Target, a phage tail protein from Bacillales (possibly one domain of it): MKETFLVKHAVGGRAFIDTGKHPVPYTWEQQGEQWLFSVQMDQPEQIAELLKWKDELNVFVFQEFENEPTRKLWFYVSGDGVQFTEDKGELTIVATSNITYIPDQFSAQ
Binder, a 75-residue minibinder, as first designed: GVKEEMKRVLEKLEGAPKESRKKYLDQIGKIAKTYEEFFTEEQLNALIMLANAYKAGLSEKQFERQLRIAQKALQ

Predicted starting complex, target first:
């Protein structure tokens, strides 16, 4: 299984984090009804740009399998859940829900 | 055209009472599905996340955020 972690600007699609192109250490786990992401970042310009747009982020995890379709997880986040801890070099993101991509997502039924 | 029709339906959704939201989200889904090639991947992603925010019963704050993002993506 290969995993890619993405933090993108929701409007224009620009990637602030794309571990498929530029690996960075990260972890994520479910804690109760929330998901917590922790990312090691050390580039001030990248961090500042991500934080500038923190209210307009899409967070994705793509998991690729040899014999199964890629699992795509889309996470709902808000700027209130995005923090950078400078002395740890750590970006944290709290997601309150997620969906697995389904082709017929446009149906409200 | 198609993008302008989608913009108009999003405006109606923004002004709609909660009980009418399903009607406009169904219209949005039909337009996006029928005319998928007229939208970028980012525009479709924004519309998908908006529809799922409604379907999943997310907070009003989150629904309104997703609606704003979809409107901006279509500009």
């Amino acid at each position: 299984m290969k995993e890619t972690f993405l933090v993108k600007h929701a409007v224009g699609g620009r990637a602030f984090i794309d571990t498929g192109k530029h690996p960075v250490p990260y972890t994520w786990e479910q804690q109760g009804e929330q998901w917590l992401f922790s990312v090691q970042m050390d580039q001030p310009e990248q961090i500042a740009e991500l934080l500038k747009w923190k209210d307009e982020l899409n967070v994705f995890v793509f998991q690729e399998f040899e014999n199964e379709p890629t699992r795509k997880l889309w996470f709902y986040v808000s700027g209130d859940g995005v923090q950078f801890t400078e002395d740890k070099g750590e970006l944290t993101i709290v997601a309150t829900s997620n969906i697995t991509y389904i082709p017929d997502q446009f149906s409200a039924q | 055209g198609v993008k302008e029709e989608m913009k108009r339906v999003l405006e109606k959704l923004e002004g709609a009472p909660k009980e009418s939201r399903k009607k406009y989200l169904d219209q949005i889904g039909k337009i996006a599905k029928t005319y998928e090639e007229f939208f970028t991947e980012e525009q479709l992603n924004a519309l998908i996340m908006l529809a799922n925010a409604y379907k999943a019963g997310l907070s009003e704050k989150q629904f309104e955020r997703q609606l704003r993002i979809a409107q901006k993506a279509l500009q």

The site on the target is a mixed surface. Strands supply aromatic and greasy residues (L57, F60, W74, Y76, I99, Y101), F106 adds another ring from a short helix, and K8 brings a positive charge. Around them run loops: A10 to G13, rich in exposed backbone, and D55, E56 and D80, which carry negative charge. The binder meets this surface mainly with helices 3 and 4. In the starting model, M49 on helix 3 sits against W74 and Y76, while K61 and K72 on helix 4 pair with D80 and E56.

Every structure and every binding effect described here is computed, not measured. Each candidate is compared with the template, the best design so far, and its mutations are kept only if it is predicted to bind better.

The first candidate carries K72M. K72 lies on helix 4 of the binder, where it rests against the target's V11 and forms a salt bridge with the target's E56. Methionine is similar in length but has no charge. K72M is predicted to weaken binding, so the template stays as it is. The model gives no trustworthy placement for M72, so its new contacts can't be read. The likely reason is the lost charge: methionine can't pair with E56.

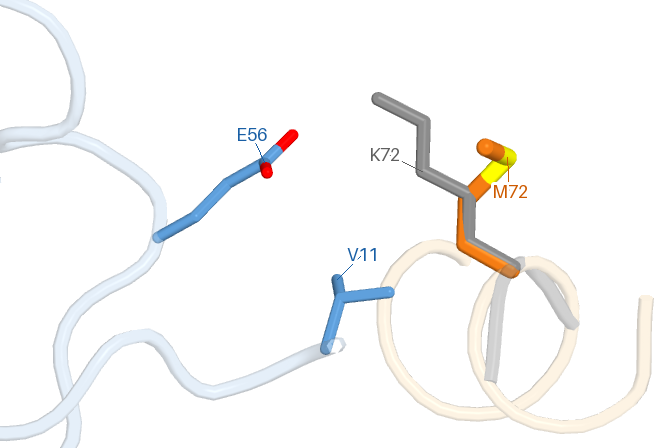
Close-up of K72M laid onto the earlier design's pose, with the old side chain in gray, the new one in orange and target residues V11 and E56 in blue. Only one of the repeated predictions is pictured each time, with dashes for its possible hydrogen bonds; the text goes by what most predictions agree on, which may be fewer bonds.

The next candidate combines L47F with K72R. L47, on helix 3, packs against the target's F106; K72 again holds V11 and E56. The target is predicted to associate with this double variant about as readily as with the template, which is therefore kept. R72 preserves the salt bridge with E56, and nearby R65 gains a hydrogen bond to the backbone of the target's V77, but F47 makes only slight contact with F106. Arginine keeps the positive charge facing E56, which may be why little changes, though the two mutations can't be judged separately.

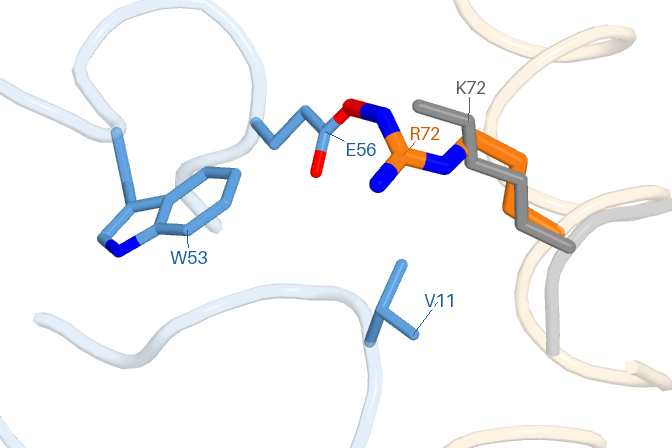
Close-up of K72R, with target residues V11, W53 and E56.

Two neighbors on helix 4 change together in the next candidate, R65Y and Q66V. In the template, R65 packs on the target's S78 and Q66 on its Y76. Modeling suggests that, upon R65Y and Q66V, the binder loses affinity for the target, and neither mutation is carried forward. No reliable pose emerges for either new side chain. The pair swaps a charged and a polar residue for an aromatic and a greasy one, which may suit this partly polar edge poorly, but the result doesn't show which swap matters.

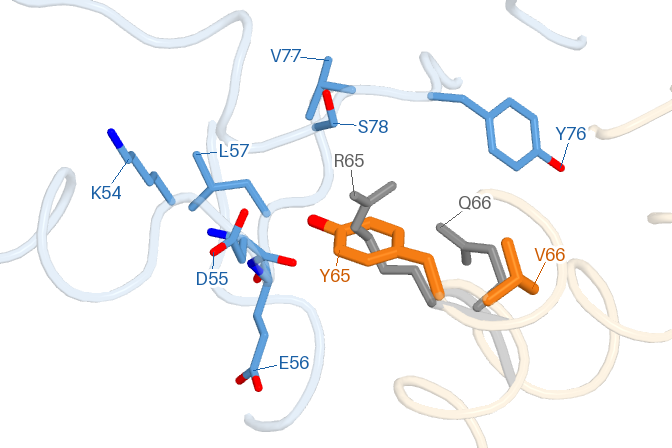
Close-up of R65Y and Q66V laid onto the earlier design's pose, with target residues K54, D55, E56, L57, Y76, V77 and S78.

The next candidate returns to helix 3 with L44Y and L47P. L44 only grazes the target's F106, while L47 packs against it more firmly. Together, L44Y and L47P are predicted to weaken binding, and the template is unchanged. Neither Y44 nor P47 is placed with confidence. Proline fits badly within a helix, so L47P may disturb the binder's own fold, but L44Y could contribute too.

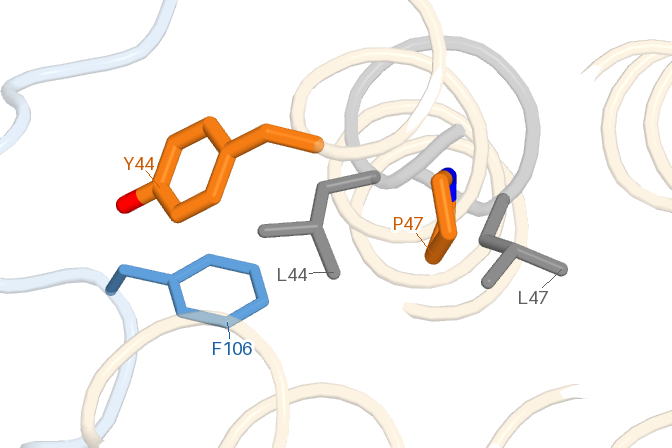
Close-up of L47P and L44Y, with target residue F106.

Y54V comes next. Y54 is on helix 3 and has only light contact with the target's A108. The target is predicted to associate less readily with the Y54V variant than with the template, so Y54 stays. V54 has no dependable pose. So slight a contact doesn't explain the loss; the tyrosine may matter more to the binder's own packing.

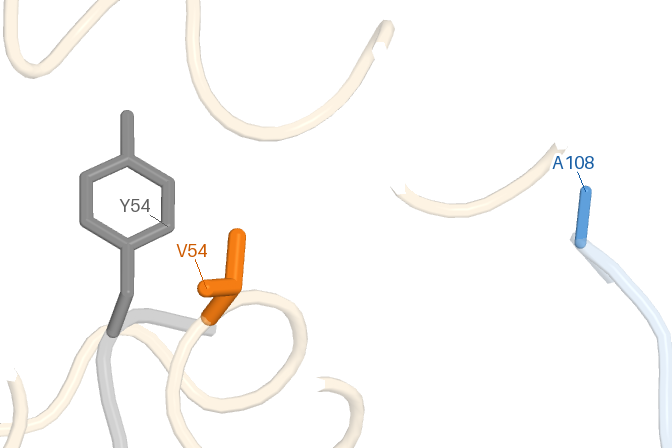
Close-up of Y54V, with target residue A108.

In the next candidate the mutation is L58V, in the loop between helices 3 and 4. L58 packs on the target's Y76, and valine is greasy too, but smaller. Modeling suggests that, upon L58V, the binder loses affinity for the target, and the leucine is retained. The position of V58 is uncertain. A plausible reason is size: valine has less surface to offer the ring of Y76.

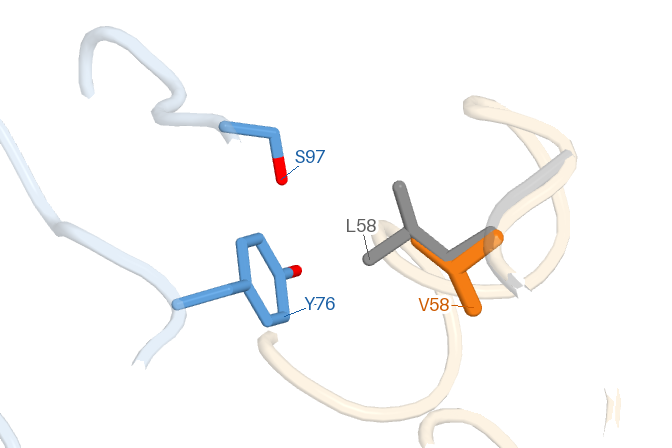
Close-up of L58V laid onto the earlier design's pose, with target residues Y76 and S97.

F38V falls in the loop before helix 3. F38 makes no lasting contact with the target, so this mutation acts, if at all, from a distance. F38V is predicted to improve binding by a large margin, and V38 becomes part of the template. Like F38, V38 has no steady contact with the target, so the interface doesn't explain the gain. Perhaps the smaller side chain lets the binder settle differently, but that is a guess.

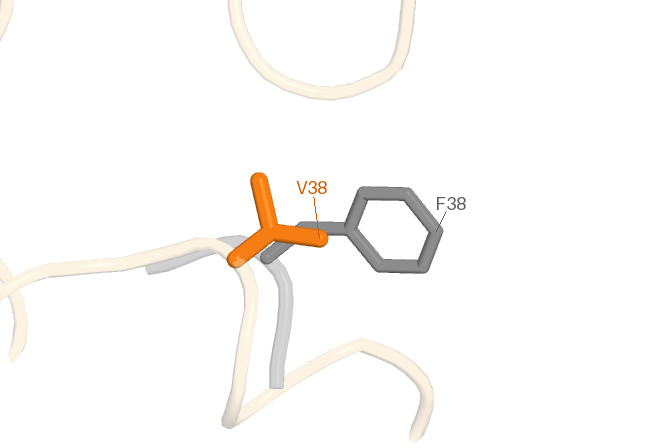
Close-up of F38V, where no target residue is close enough to be drawn.

On this new template, the next mutation is E42N. E42 is near the start of helix 3, where it forms a salt bridge with the target's K8 and packs on G12 and G13. Asparagine is shorter and neutral, but still polar. The target is predicted to associate far more readily with the E42N variant than with the template, so N42 is carried forward. The salt bridge is gone; instead, the side chain of N42 hydrogen-bonds to the backbone of A10 and V11 and still packs on G13. Elsewhere, I48 loses its contact with Q105. A neutral side chain that can hydrogen-bond probably suits this loop of exposed backbone better than a charged one.

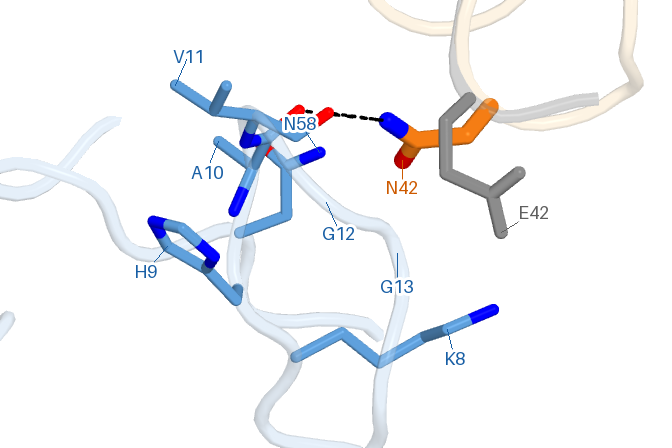
Close-up of E42N, with target residues K8, H9, A10, V11, G12, G13 and N58.

M49P is tried next, in the middle of helix 3. M49 packs on the target's W74 and Y76, and its own backbone hydrogen-bonds to Y76. Modeling suggests that, upon M49P, the binder loses a great deal of affinity for the target, so M49 stays. Yet P49 is modeled with the same contacts as M49. The changes lie around it: N45 leaves W74, A53 loses both its packing and its backbone hydrogen bond with Y76, and A56 gains contacts with Y76 and S97. Proline is a poor helix residue, so the likeliest cost is to the helix itself.

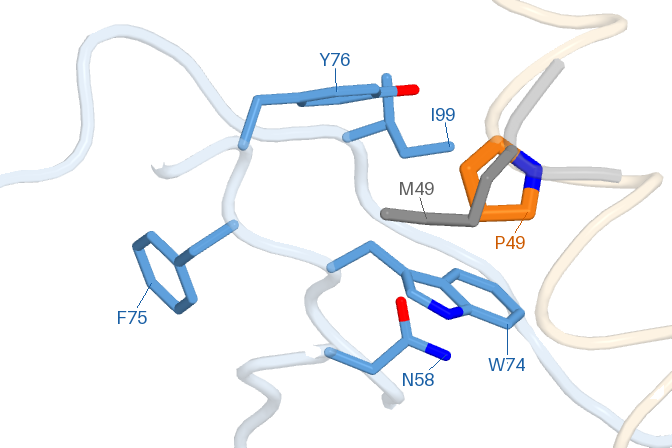
Close-up of M49P, with target residues N58, W74, F75, Y76 and I99.

N52V, one turn further along helix 3, replaces a polar residue with a greasy one. N52 packs on the target's I99. N52V is predicted to weaken binding, and the template keeps its asparagine. V52 actually touches more of the target, reaching W74 as well as I99, and M49 gains F60. But the whole pose shifts: N42 loses its hydrogen bond to the backbone of A10, and N45 and I48 both leave W74. The extra greasy contact may come at the expense of that better-spread arrangement.

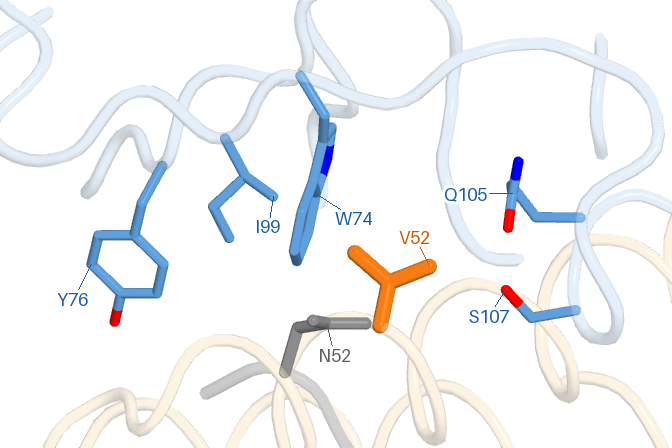
Close-up of N52V, with target residues W74, Y76, I99, Q105 and S107.

The next candidate changes two adjacent residues of helix 3, L47N and I48V. In the current template L47 no longer has a steady contact with the target, while I48 packs on W74 and F106. The target is predicted to associate more readily with this double variant than with the template, so both mutations are carried forward. N47 still has no steady contact, and V48 keeps both of I48's. Around them, E41 gains a salt bridge with K8, N42 adds G12 but loses its bond to A10, N45 gains F60, and A53 gives up its contacts with Y76. Valine is evidently large enough to hold W74 and F106 in the model, and polar N47 may be well suited to a spot without a greasy partner. How the gain divides between the two is unknown.

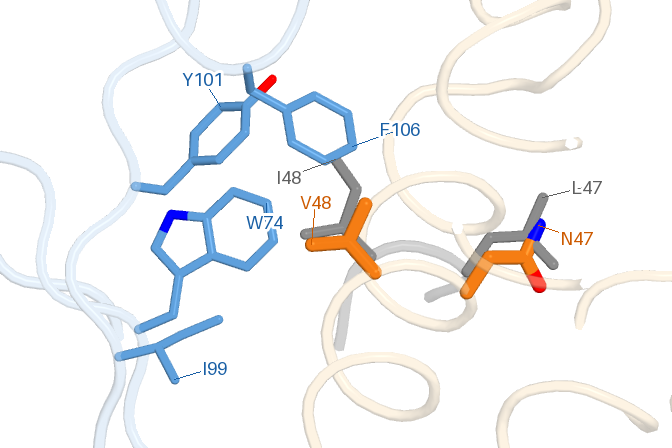
Close-up of I48V and L47N, with target residues W74, I99, Y101 and F106.

N42E puts glutamate back at position 42, now in the improved template. N42 hydrogen-bonds through its side chain to the backbone of V11 and packs on G12 and G13. Modeling suggests that, upon N42E, the binder loses much of its affinity for the target, and N42 remains. E42 takes up a salt bridge with K8 and packs on V11, G12 and G13, but E41 loses its own salt bridge with K8, and N45 and M49 let go of F60 and N58. Two neighboring acids seem to compete for one lysine, while the hydrogen bond to the loop is lost.

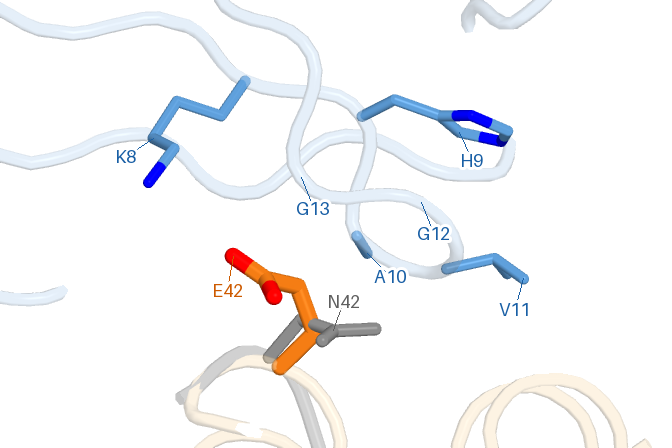
Close-up of N42E, with target residues K8, H9, A10, V11, G12 and G13.

E36P lies in the loop before helix 3, where E36 just brushes the target's Y101. E36P is predicted to weaken binding, so the template keeps E36. P36 has no steady contact. N42 regains its bond to the backbone of A10, and N52 and A53 each gain a hydrogen bond to Y76, but E41 loses K8, N42 loses G12 and N45 loses F60. Proline's rigidity may alter how the loop leads into helix 3, though the mixed contacts don't settle it.

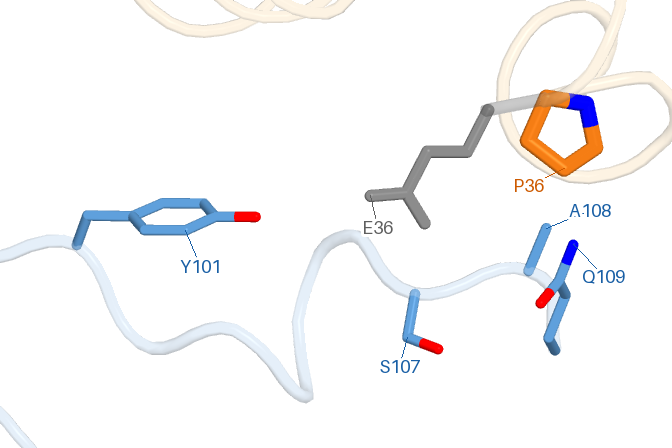
Close-up of E36P, with target residues Y101, S107, A108 and Q109.

M49P is now tested again, on the updated template. Here M49 packs on N58 as well as W74 and Y76, and its backbone still hydrogen-bonds to Y76. The target is predicted to associate far less readily with the M49P variant than with the template, which is left alone. This time P49 can't be placed with confidence. As before, proline's poor fit within a helix is the simplest explanation.

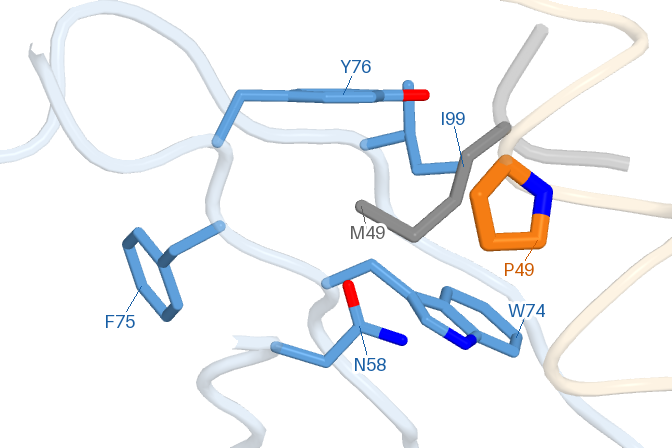
Close-up of M49P in the updated template, with target residues N58, W74, F75, Y76 and I99.

K18P is on helix 2, away from the interface, where K18 has no steady contact with the target. Modeling suggests that, upon K18P, the binder loses much of its affinity for the target, and K18 is kept. P18 doesn't touch the target either, but the pose shifts: E41 loses K8, N45 loses F60 and M49 loses N58, while N42 gains A10 and Q62 gains Y76. The cause must be indirect, perhaps a strained helix 2.

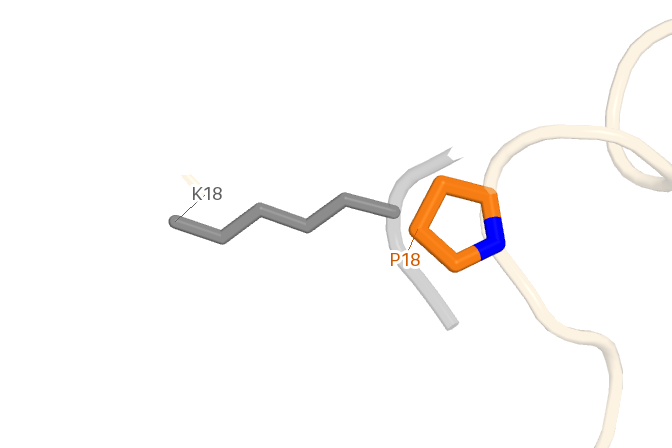
Close-up of K18P, where no target residue is close enough to be drawn.

M49Y offers position 49 an aromatic ring in place of methionine's flexible chain. M49 still packs on N58, W74 and Y76, with its backbone bonded to Y76. M49Y is predicted to weaken binding severely, so methionine stays. Y49 has no reliable pose. Tyrosine is bulkier and stiffer, and may not fit where methionine does.

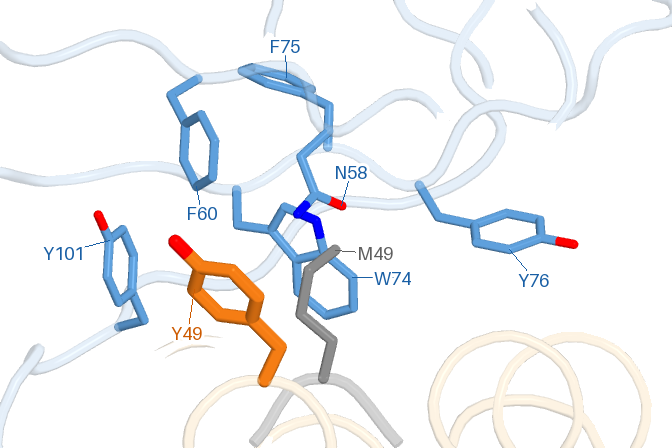
Close-up of M49Y, with target residues N58, F60, W74, F75, Y76 and Y101.

The best design overall is therefore the template carrying F38V, E42N, L47N and I48V, predicted to bind far better than the starting design.

Final binder: GVKEEMKRVLEKLEGAPKESRKKYLDQIGKIAKTYEEVFTENQLNANVMLANAYKAGLSEKQFERQLRIAQKALQ

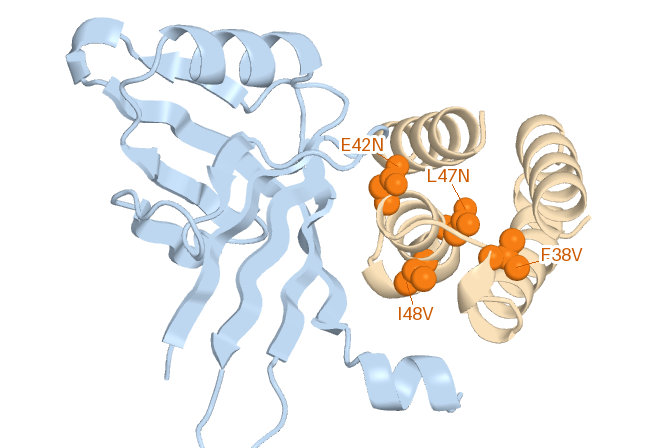
The whole final complex, with the target in pale blue, the binder in pale orange and the side chains that differ from the start shown as orange spheres.

What does this target want from a binder? For its aromatic patch, the predictions favor greasy side chains of the right size on helix 3 and the loop after it: methionine at 49, where both proline and tyrosine fare far worse, and leucine at 58, where valine falls short. Valine at 48 keeps its hold on W74 and F106, but its benefit was seen only together with N47. More grease isn't always better, since N52 is preferred to valine even beside I99.

For the loop from A10 to G13, a neutral, hydrogen-bonding asparagine at 42 is favored over glutamate, in both directions of the swap. K8 can then pair with E41.

For the acidic loops, helix 4 should present positive charge. K72 faces E56, and losing its charge is predicted to hurt, while arginine appears tolerable, though it was tried only alongside L47F. In the final model, R68 also pairs with E56, K61 pairs with D80, and R65 hydrogen-bonds to the backbone of D55, L57 and V77. Replacing R65 and Q66 together is predicted to be harmful, so both are best left alone.

Finally, residues that barely touch the target still count. The predictions favor a smaller side chain at 38 and the original tyrosine at 54, and they speak against proline at 18, 36 and 49, and probably at 47, where it was tried only with L44Y.